# Minibinder variants against a bacterial DUF3592 domain-containing protein

Target sequence: MGILAFLRRKKKTETAEERRSRLLTHGRITDGIIIDIEANDDGEAVAQYSYSVHGAEFESSDILTNEQVADGLRYAPGASVAIRFDQNNHGNSVIV

Starting binder: SNGPPTPAEPGIIAMTTHQLNRALQAVLARVKKLKDEALKEELLKELQALFSATTIIMRKSKSLNEFMAAAEEVAAKIDAVKAKAAQ

In silico complex, binder last:
């Protein structure tokens, strides 16, 4: 078990919920475009999207909530959506 | 099919979903350009439901056969919206 303790680094570990809350609260906002929606192995709807920060292009993915799936035009492929991204890591983002 | 499981079924679902979404995007582009605001609003509501349905059948169908049957119904409804937008 010493090897497992070594692998658990003493770095701060952020949960997915904490990451989303941080980005929704402190992230910088921009417009992005939904590229496509796919199902993952757990049956969740995953939106692929792109956005630009200071002229650099980024692609990322986010899991849509049931409410977002029901709002089919707002989150349709090709739709413009609000994105909040981490100012210190522009590829780290979420869909609003 | 009913034979031994194959890896091809997830690929067929993903490809079919992609084709439905591409068709929906094309029809949406036409509907957005409509001058008749009442017709435009009617068809946007139908498209919202069809985009949502496409995602739902991808997520919730229990078999490839069930998925394909539902996808054919969505495709028929997409064609109906396209026809209404062309009039």
């Amino acid at each position: 078990m010493g090897i497992l303790a070594f692998l658990r680094r003493k770095k701060k570990t952020e949960t997915a919920e904490e990451r989303r809350s941080r980005l929704l609260t402190h992230g910088r906002i921009t417009d992005g475009i939904i590229i496509d929606i796919e199902a993952n192995d757990d049956g969740e709807a995953v939106a692929q999207y792109s956005y630009s920060v200071h002229g650099a292009e980024f692609e990322s993915s986010d899991i849509l909530t049931n409410e977002q799936v029901a709002d089919g035009l707002r989150y349709a492929p090709g739709a413009s959506v609000a994105i909040r991204f981490d100012q210190n890591n522009h590829g780290n983002s979420v869909i609003v | 099919s009913n034979g031994p499981p194959t890896p091809a079924e997830p690929g067929i679902i993903a490809m079919t979903t992609h084709q439905l979404n591409r068709a929906l995007q094309a029809v949406l582009a036409r509907v957005k350009k409509l001058k008749d605001e009442a017709l435009k609003e009617e068809l946007l509501k139908e498209l919202q439901a069809l985009f949502s349905a496409t995602t739902i059948i991808m997520r919730k169908s229990k078999s490839l056969n069930e998925f394909m049957a539902a996808a054919e119904e969505v495709a028929a409804k997409i064609d109906a919206v396209k026809a209404k937008a062309a009039q």

All structures and changes in binding described here were computational predictions, and none was confirmed by measurement.

## Trial 1: p.Phe51Asn

The edit p.Phe51Asn greatly reduced predicted binding. From binder helix 2, Phe51 had rested against target Gly72, Leu73 and Ala76, and without it no reliable complex emerged. A small polar amide probably could not replace the ring on this nonpolar loop.

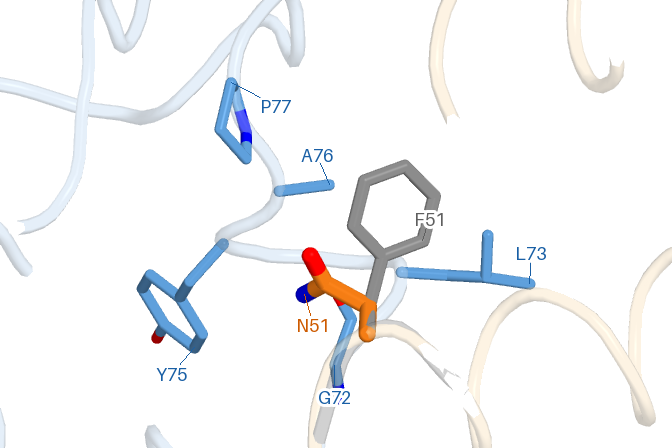
The p.Phe51Asn variant overlaid on the earlier pose near target Gly72, Leu73 and Ala76, with the old side chain gray, the new one orange and target residues blue. Here and below, any dashes link polar atoms that lie close in one sampled model; only those that persist from model to model count as bonds in the text.

## Trial 2: p.Leu44Pro

The predicted effect of p.Leu44Pro was strongly negative. Binder Leu44 had only grazed target Leu73, yet the binder's placement became uncertain. Proline lacks a backbone amide hydrogen and may have disrupted helix 2.

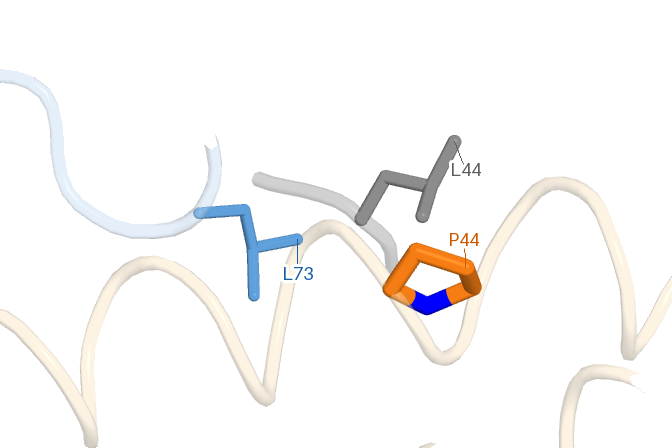
The p.Leu44Pro edit beside target Leu73.

## Trial 3: p.Gln25Phe + p.Leu47Tyr

Together, p.Gln25Phe + p.Leu47Tyr were computed to be highly unfavorable. Gln25, on binder helix 1, had touched target Pro77 and hydrogen-bonded to its backbone, while binder Leu47 had brushed target Leu73. No dependable pose remained. A phenylalanine side chain cannot make that bond, although either edit could have been responsible.

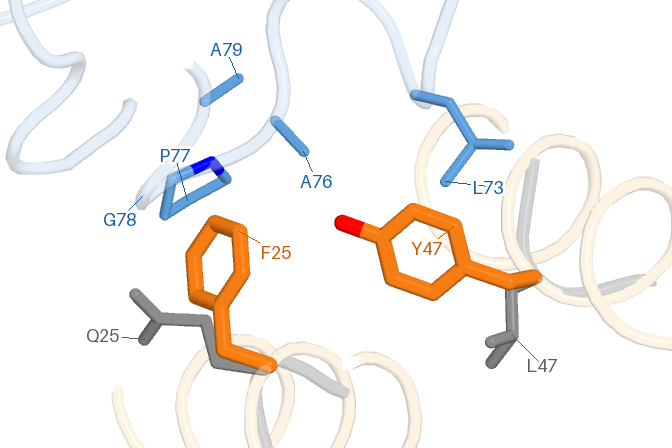
The p.Gln25Phe + p.Leu47Tyr variant on the earlier pose, with target Leu73 and Pro77.

## Trial 4: p.Asn21Ile

With p.Asn21Ile, predicted binding was sharply reduced. Asn21 of binder helix 1 had lain against target Pro77, and the variant could not be placed reliably. Isoleucine's branched, nonpolar side chain perhaps fitted poorly, but the contact alone did not explain the loss.

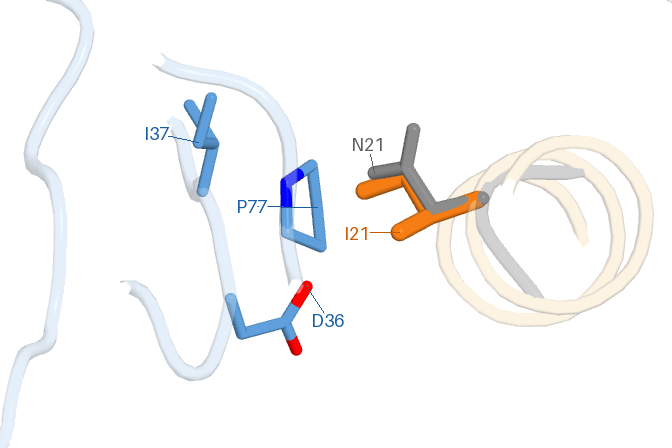
The p.Asn21Ile variant on the earlier pose, near target Asp36, Ile37 and Pro77.

## Trial 5: p.Thr55Leu + p.Arg59Asn

The pair p.Thr55Leu + p.Arg59Asn had a large negative predicted effect. On binder helix 2, Thr55 had contacted target Val69, and Arg59 had touched target Ala45 and hydrogen-bonded to target Asn66 and the Gly43 backbone. The variant had no clear binding mode. Leucine may have been too bulky, or asparagine too short.

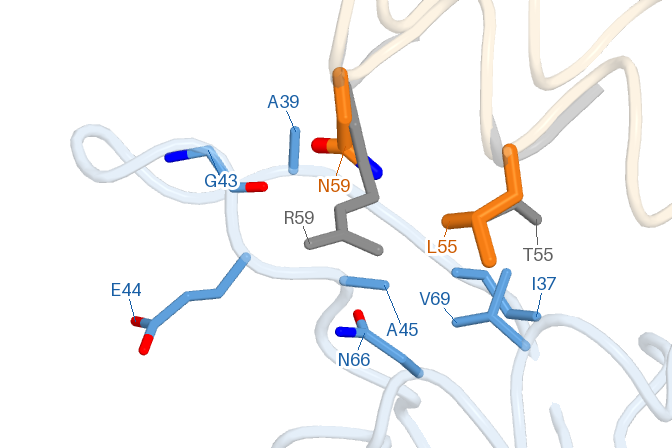
The p.Thr55Leu + p.Arg59Asn variant on the earlier pose, with target Gly43, Ala45, Asn66 and Val69.

## Trial 6: p.Phe51His + p.Ser52Tyr

Predicted binding was much reduced by p.Phe51His + p.Ser52Tyr. Binder Phe51 had covered the nonpolar target loop, and its neighbor Ser52 had hydrogen-bonded to the target backbone at Val69, Ala70 and Gly72. No trustworthy complex formed, possibly because one edit added polarity and the other bulk.

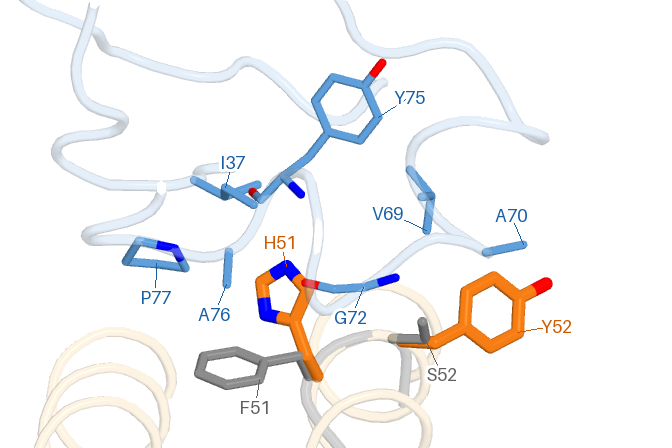
The p.Phe51His + p.Ser52Tyr variant on the earlier pose, with target Val69, Ala70, Gly72 and Ala76.

## Trial 7: p.Gln48Glu

The edit p.Gln48Glu was computed to be very unfavorable. Gln48 of binder helix 2 had leaned on target Leu73, whereas glutamate left the pose unresolved. The two have similar shapes, so the likely cost was a negative charge beside a hydrophobic side chain and near target Asp71.

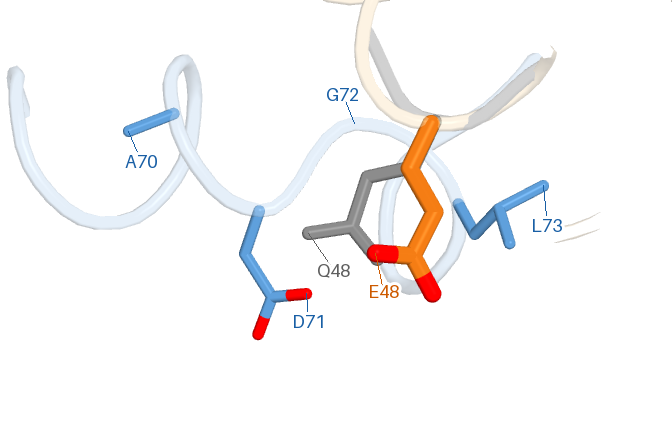
The p.Gln48Glu variant on the earlier pose, near target Asp71 and Leu73.

## Trial 8: p.Leu28Arg + p.Leu44Val

Combining p.Leu28Arg + p.Leu44Val greatly reduced predicted binding. Both binder leucines had met target Leu73, Leu28 firmly from helix 1 and Leu44 lightly from helix 2. The variant found no convincing placement. A charge in this nonpolar cluster was a plausible cause, though it was not tested alone.

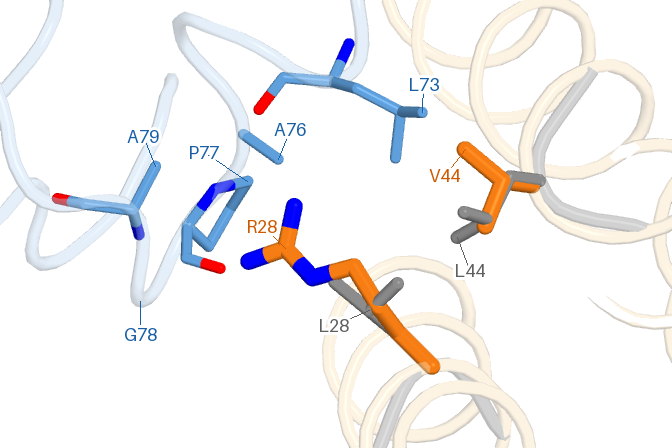
The p.Leu28Arg + p.Leu44Val variant on the earlier pose, around target Leu73.

## Trial 9: p.Ser52Arg

For p.Ser52Arg, the predicted effect was strongly negative. The binder's serine had made short-range hydrogen bonds to the backbone of target Val69, Ala70 and Gly72. Arginine gave no reliable pose and was probably too large for that space.

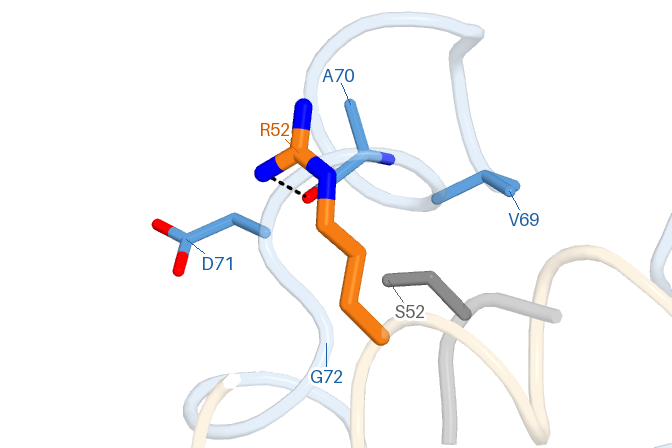
The p.Ser52Arg edit beside target Val69, Ala70 and Gly72.

## Trial 10: p.Gln48Gly

With p.Gln48Gly, predicted binding was greatly improved over the start, and this variant became the best design so far. Where the binder's glutamine had pressed on target Leu73, glycine only skimmed that residue and target Gly72. Binder Arg59 gained packing against target Gly43, while binder Ser52 lost its bonds to target Ala70 and Gly72. These contacts did not explain the gain, but removing the side chain may have relieved crowding against the loop.

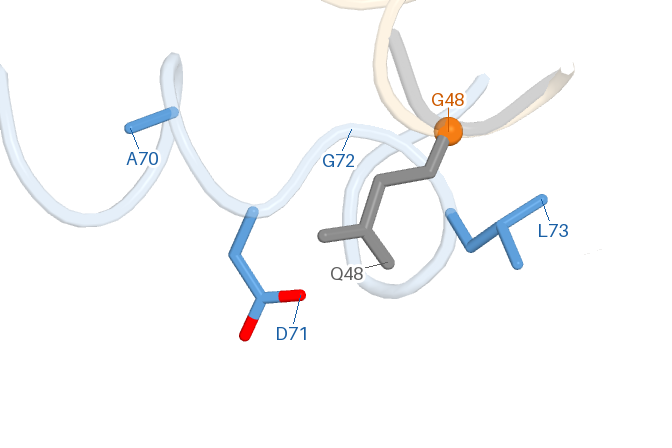
The p.Gln48Gly edit beside target Gly72 and Leu73.

## Trial 11: p.Asn21Leu + p.Phe51Trp

Added to the Gly48 design, p.Asn21Leu + p.Phe51Trp were computed to be highly unfavorable. Binder Asn21 and Phe51 had both touched target Pro77, and the ring had also covered target Gly72, Leu73 and Ala76. The pose became uncertain, perhaps because one or both larger side chains overfilled the site.

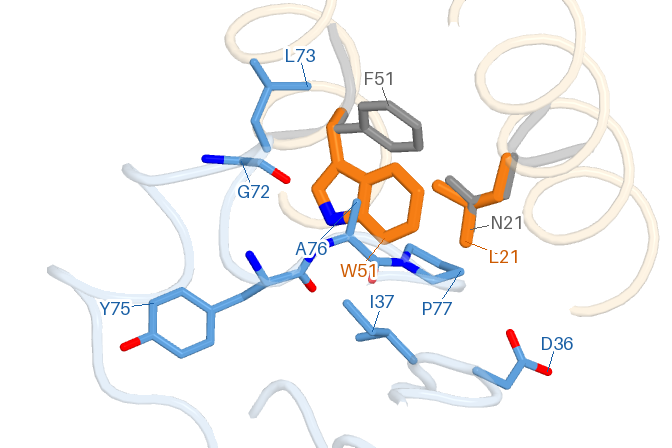
The p.Asn21Leu + p.Phe51Trp variant on the earlier pose, with target Leu73, Ala76 and Pro77.

## Trial 12: p.His18Arg + p.Met58Ala

The pair p.His18Arg + p.Met58Ala had a positive predicted effect, and both edits were carried forward. On binder helix 1, His18 had lacked a consistent contact, whereas Arg18 formed salt bridges with target Asp36 and Glu38. Binder Arg22 also paired with target Asp36. On helix 2, Met58 had lain along target Ile37, Glu38 and Ala39, but alanine scarcely reached the last of these. Charge pairing with the acidic strand probably helped, although the two edits were not separated.

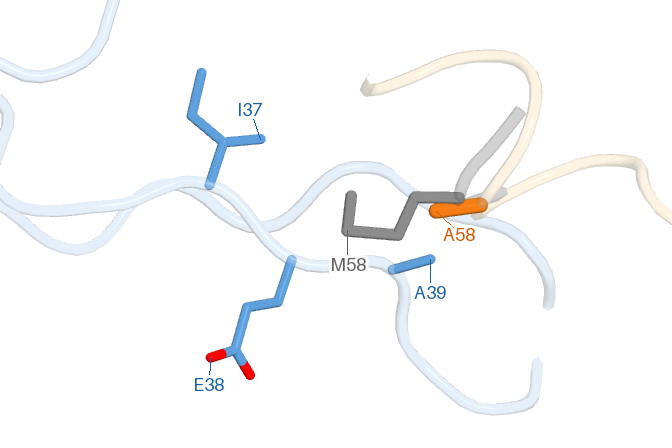
The p.Met58Ala edit beside target Ile37, Glu38 and Ala39.

## Trial 13: p.Ala14Asn + p.Ser52Tyr

Against the best design so far, p.Ala14Asn + p.Ser52Tyr sharply reduced predicted binding. Ala14 of binder helix 1 had grazed target Glu38, and binder Ser52 had bonded to the target Val69 backbone and touched target Ala70. No dependable complex remained. Crowding by tyrosine would fit the Arg52 result, but Asn14 may have contributed.

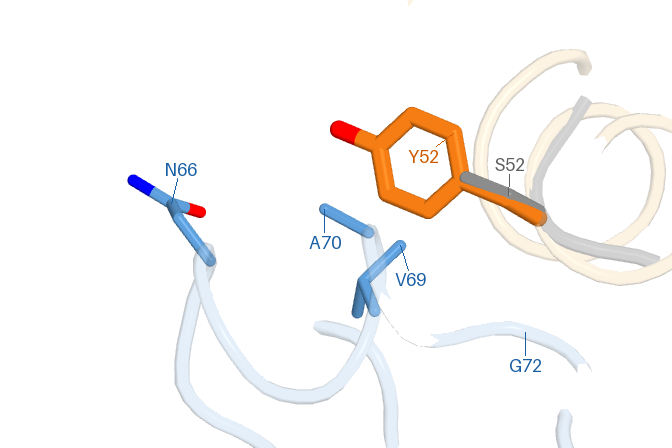
The p.Ser52Tyr edit overlaid on the earlier pose, near target Val69, Ala70 and Gly72.

## Trial 14: p.Phe51Leu + p.Ser52Ile

The predicted effect of p.Phe51Leu + p.Ser52Ile was large and negative. The binder lost both the ring that had spanned the target loop and the hydroxyl beside target Val69, and it could no longer be placed with confidence. Either loss might have been enough.

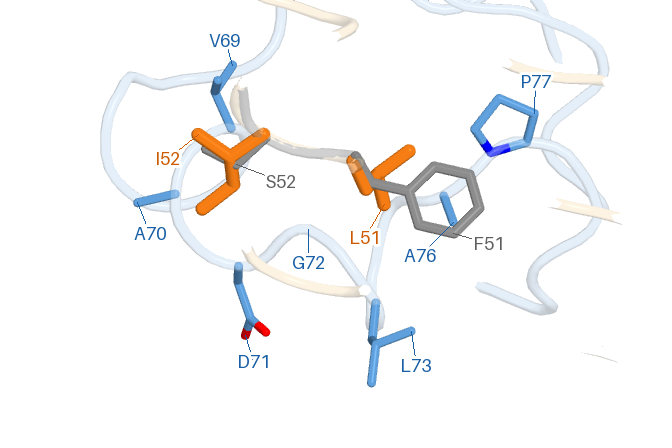
The p.Phe51Leu + p.Ser52Ile variant on the earlier pose, with target Val69, Gly72, Leu73 and Pro77.

## Trial 15: p.Thr55Met

Predicted binding was greatly reduced by p.Thr55Met. The binder's threonine had contacted target Ile37 and Val69; methionine also reached target Leu64, Gly72 and Tyr75, and the binder shifted. Binder Asn21 and Ser52 gained hydrogen bonds to the target backbone, but Ser52 stopped packing against target Ala70, and binder Arg59 lost its bond to target Gly43 and its contact with target Glu44. The longer side chain seemed to win contacts at the expense of the overall fit.

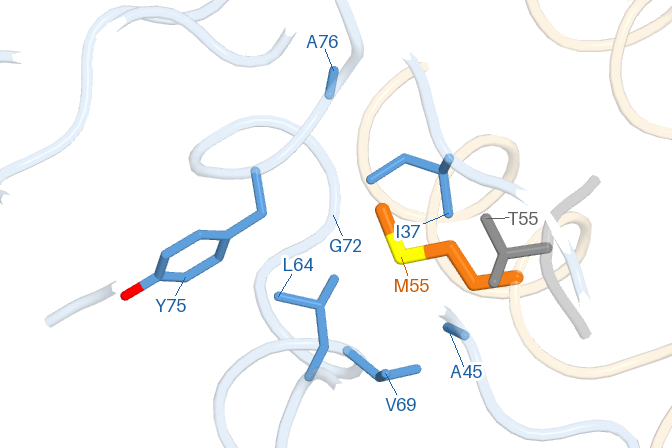
The p.Thr55Met edit among target Ile37, Leu64, Val69 and Tyr75.

## Trial 16: p.Ala58Val

The edit p.Ala58Val was computed to be strongly unfavorable. The binder's alanine had just brushed target Ala39, while valine sat against target Ala39 and Gly43. Binder Ser52 regained bonds to target Ala70 and Gly72, but binder Asn21 parted from target Pro77, and binder Arg59 from target Glu44 and Ala45. Since the larger methionine had been accommodated earlier, valine's branching near the backbone was a likelier problem than size.

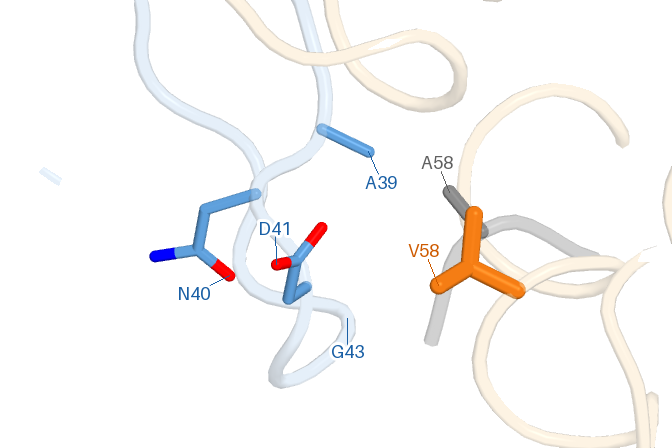
The p.Ala58Val edit near target Ala39 and Gly43, with the old binder overlaid on the new pose.

## Trial 17: p.Ser52Thr + p.Arg59Thr

Together, p.Ser52Thr + p.Arg59Thr improved predicted binding, and both were kept. Binder Thr52 retained serine's bond to the target Val69 backbone, added one to target Gly72, and rested on Val69 instead of Ala70. Binder Thr59 gave up arginine's hydrogen bonds but nestled against target Ala39, Gly43, Glu44 and Ala45, while binder Lys60 took over the bond to Gly43. Binder Ile56 lost contact with target Val69. Compact side chains appeared to suit both sites, though neither edit could be credited alone.

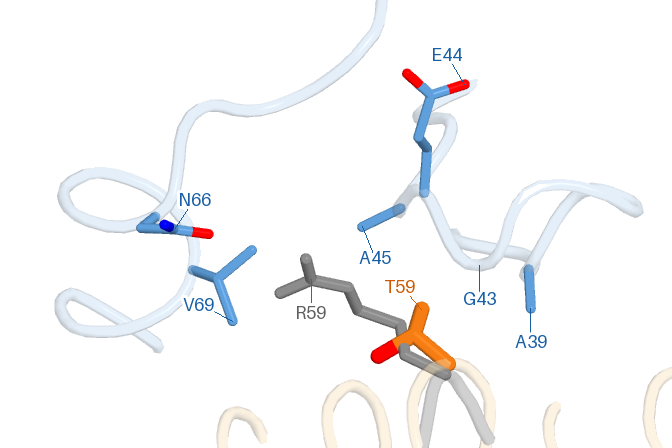
The p.Arg59Thr edit beside target Ala39, Gly43, Glu44 and Ala45.

## Final design

The best design overall carried p.His18Arg + p.Gln48Gly + p.Ser52Thr + p.Met58Ala + p.Arg59Thr. Its interface was modelled with confidence, and its predicted binding was greatly improved over the start.

Final binder: SNGPPTPAEPGIIAMTTRQLNRALQAVLARVKKLKDEALKEELLKELGALFTATTIIATKSKSLNEFMAAAEEVAAKIDAVKAKAAQ

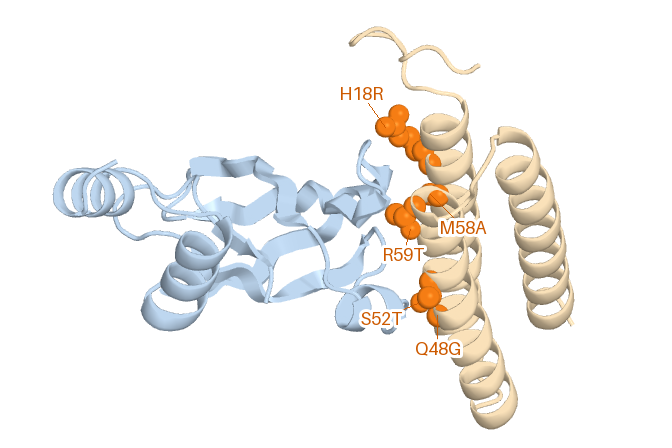
The final complex, with the target pale blue, the binder pale orange and side chains that differ from the start as orange spheres.

## What the predictions favored

At the target loop from Gly72 to Pro77, the predictions favored nonpolar cover from binder Phe51, Leu28 and Leu44, with the binder amides Asn21 and Gln25 against target Pro77. Glycine was preferred at binder position 48. Position 52 appeared to need a small hydroxyl-bearing residue to bond with the target backbone, and position 55 a compact one such as threonine against target Val69.

Along the acidic target strand, the favored design paired binder Arg18 with target Asp36 and Glu38, and binder Arg22 with Asp36. It also had alanine at position 58, with Thr59 and Lys60 engaging the region around target Gly43. The gains involving binder positions 18, 52, 58 and 59 came only from paired edits.

Single edits argued against asparagine at binder position 51, isoleucine at 21, proline within helix 2, negative charge at 48, long side chains at 52 and 55, and valine at 58. Extra contacts did not ensure better predicted binding when they came with losses elsewhere in the interface.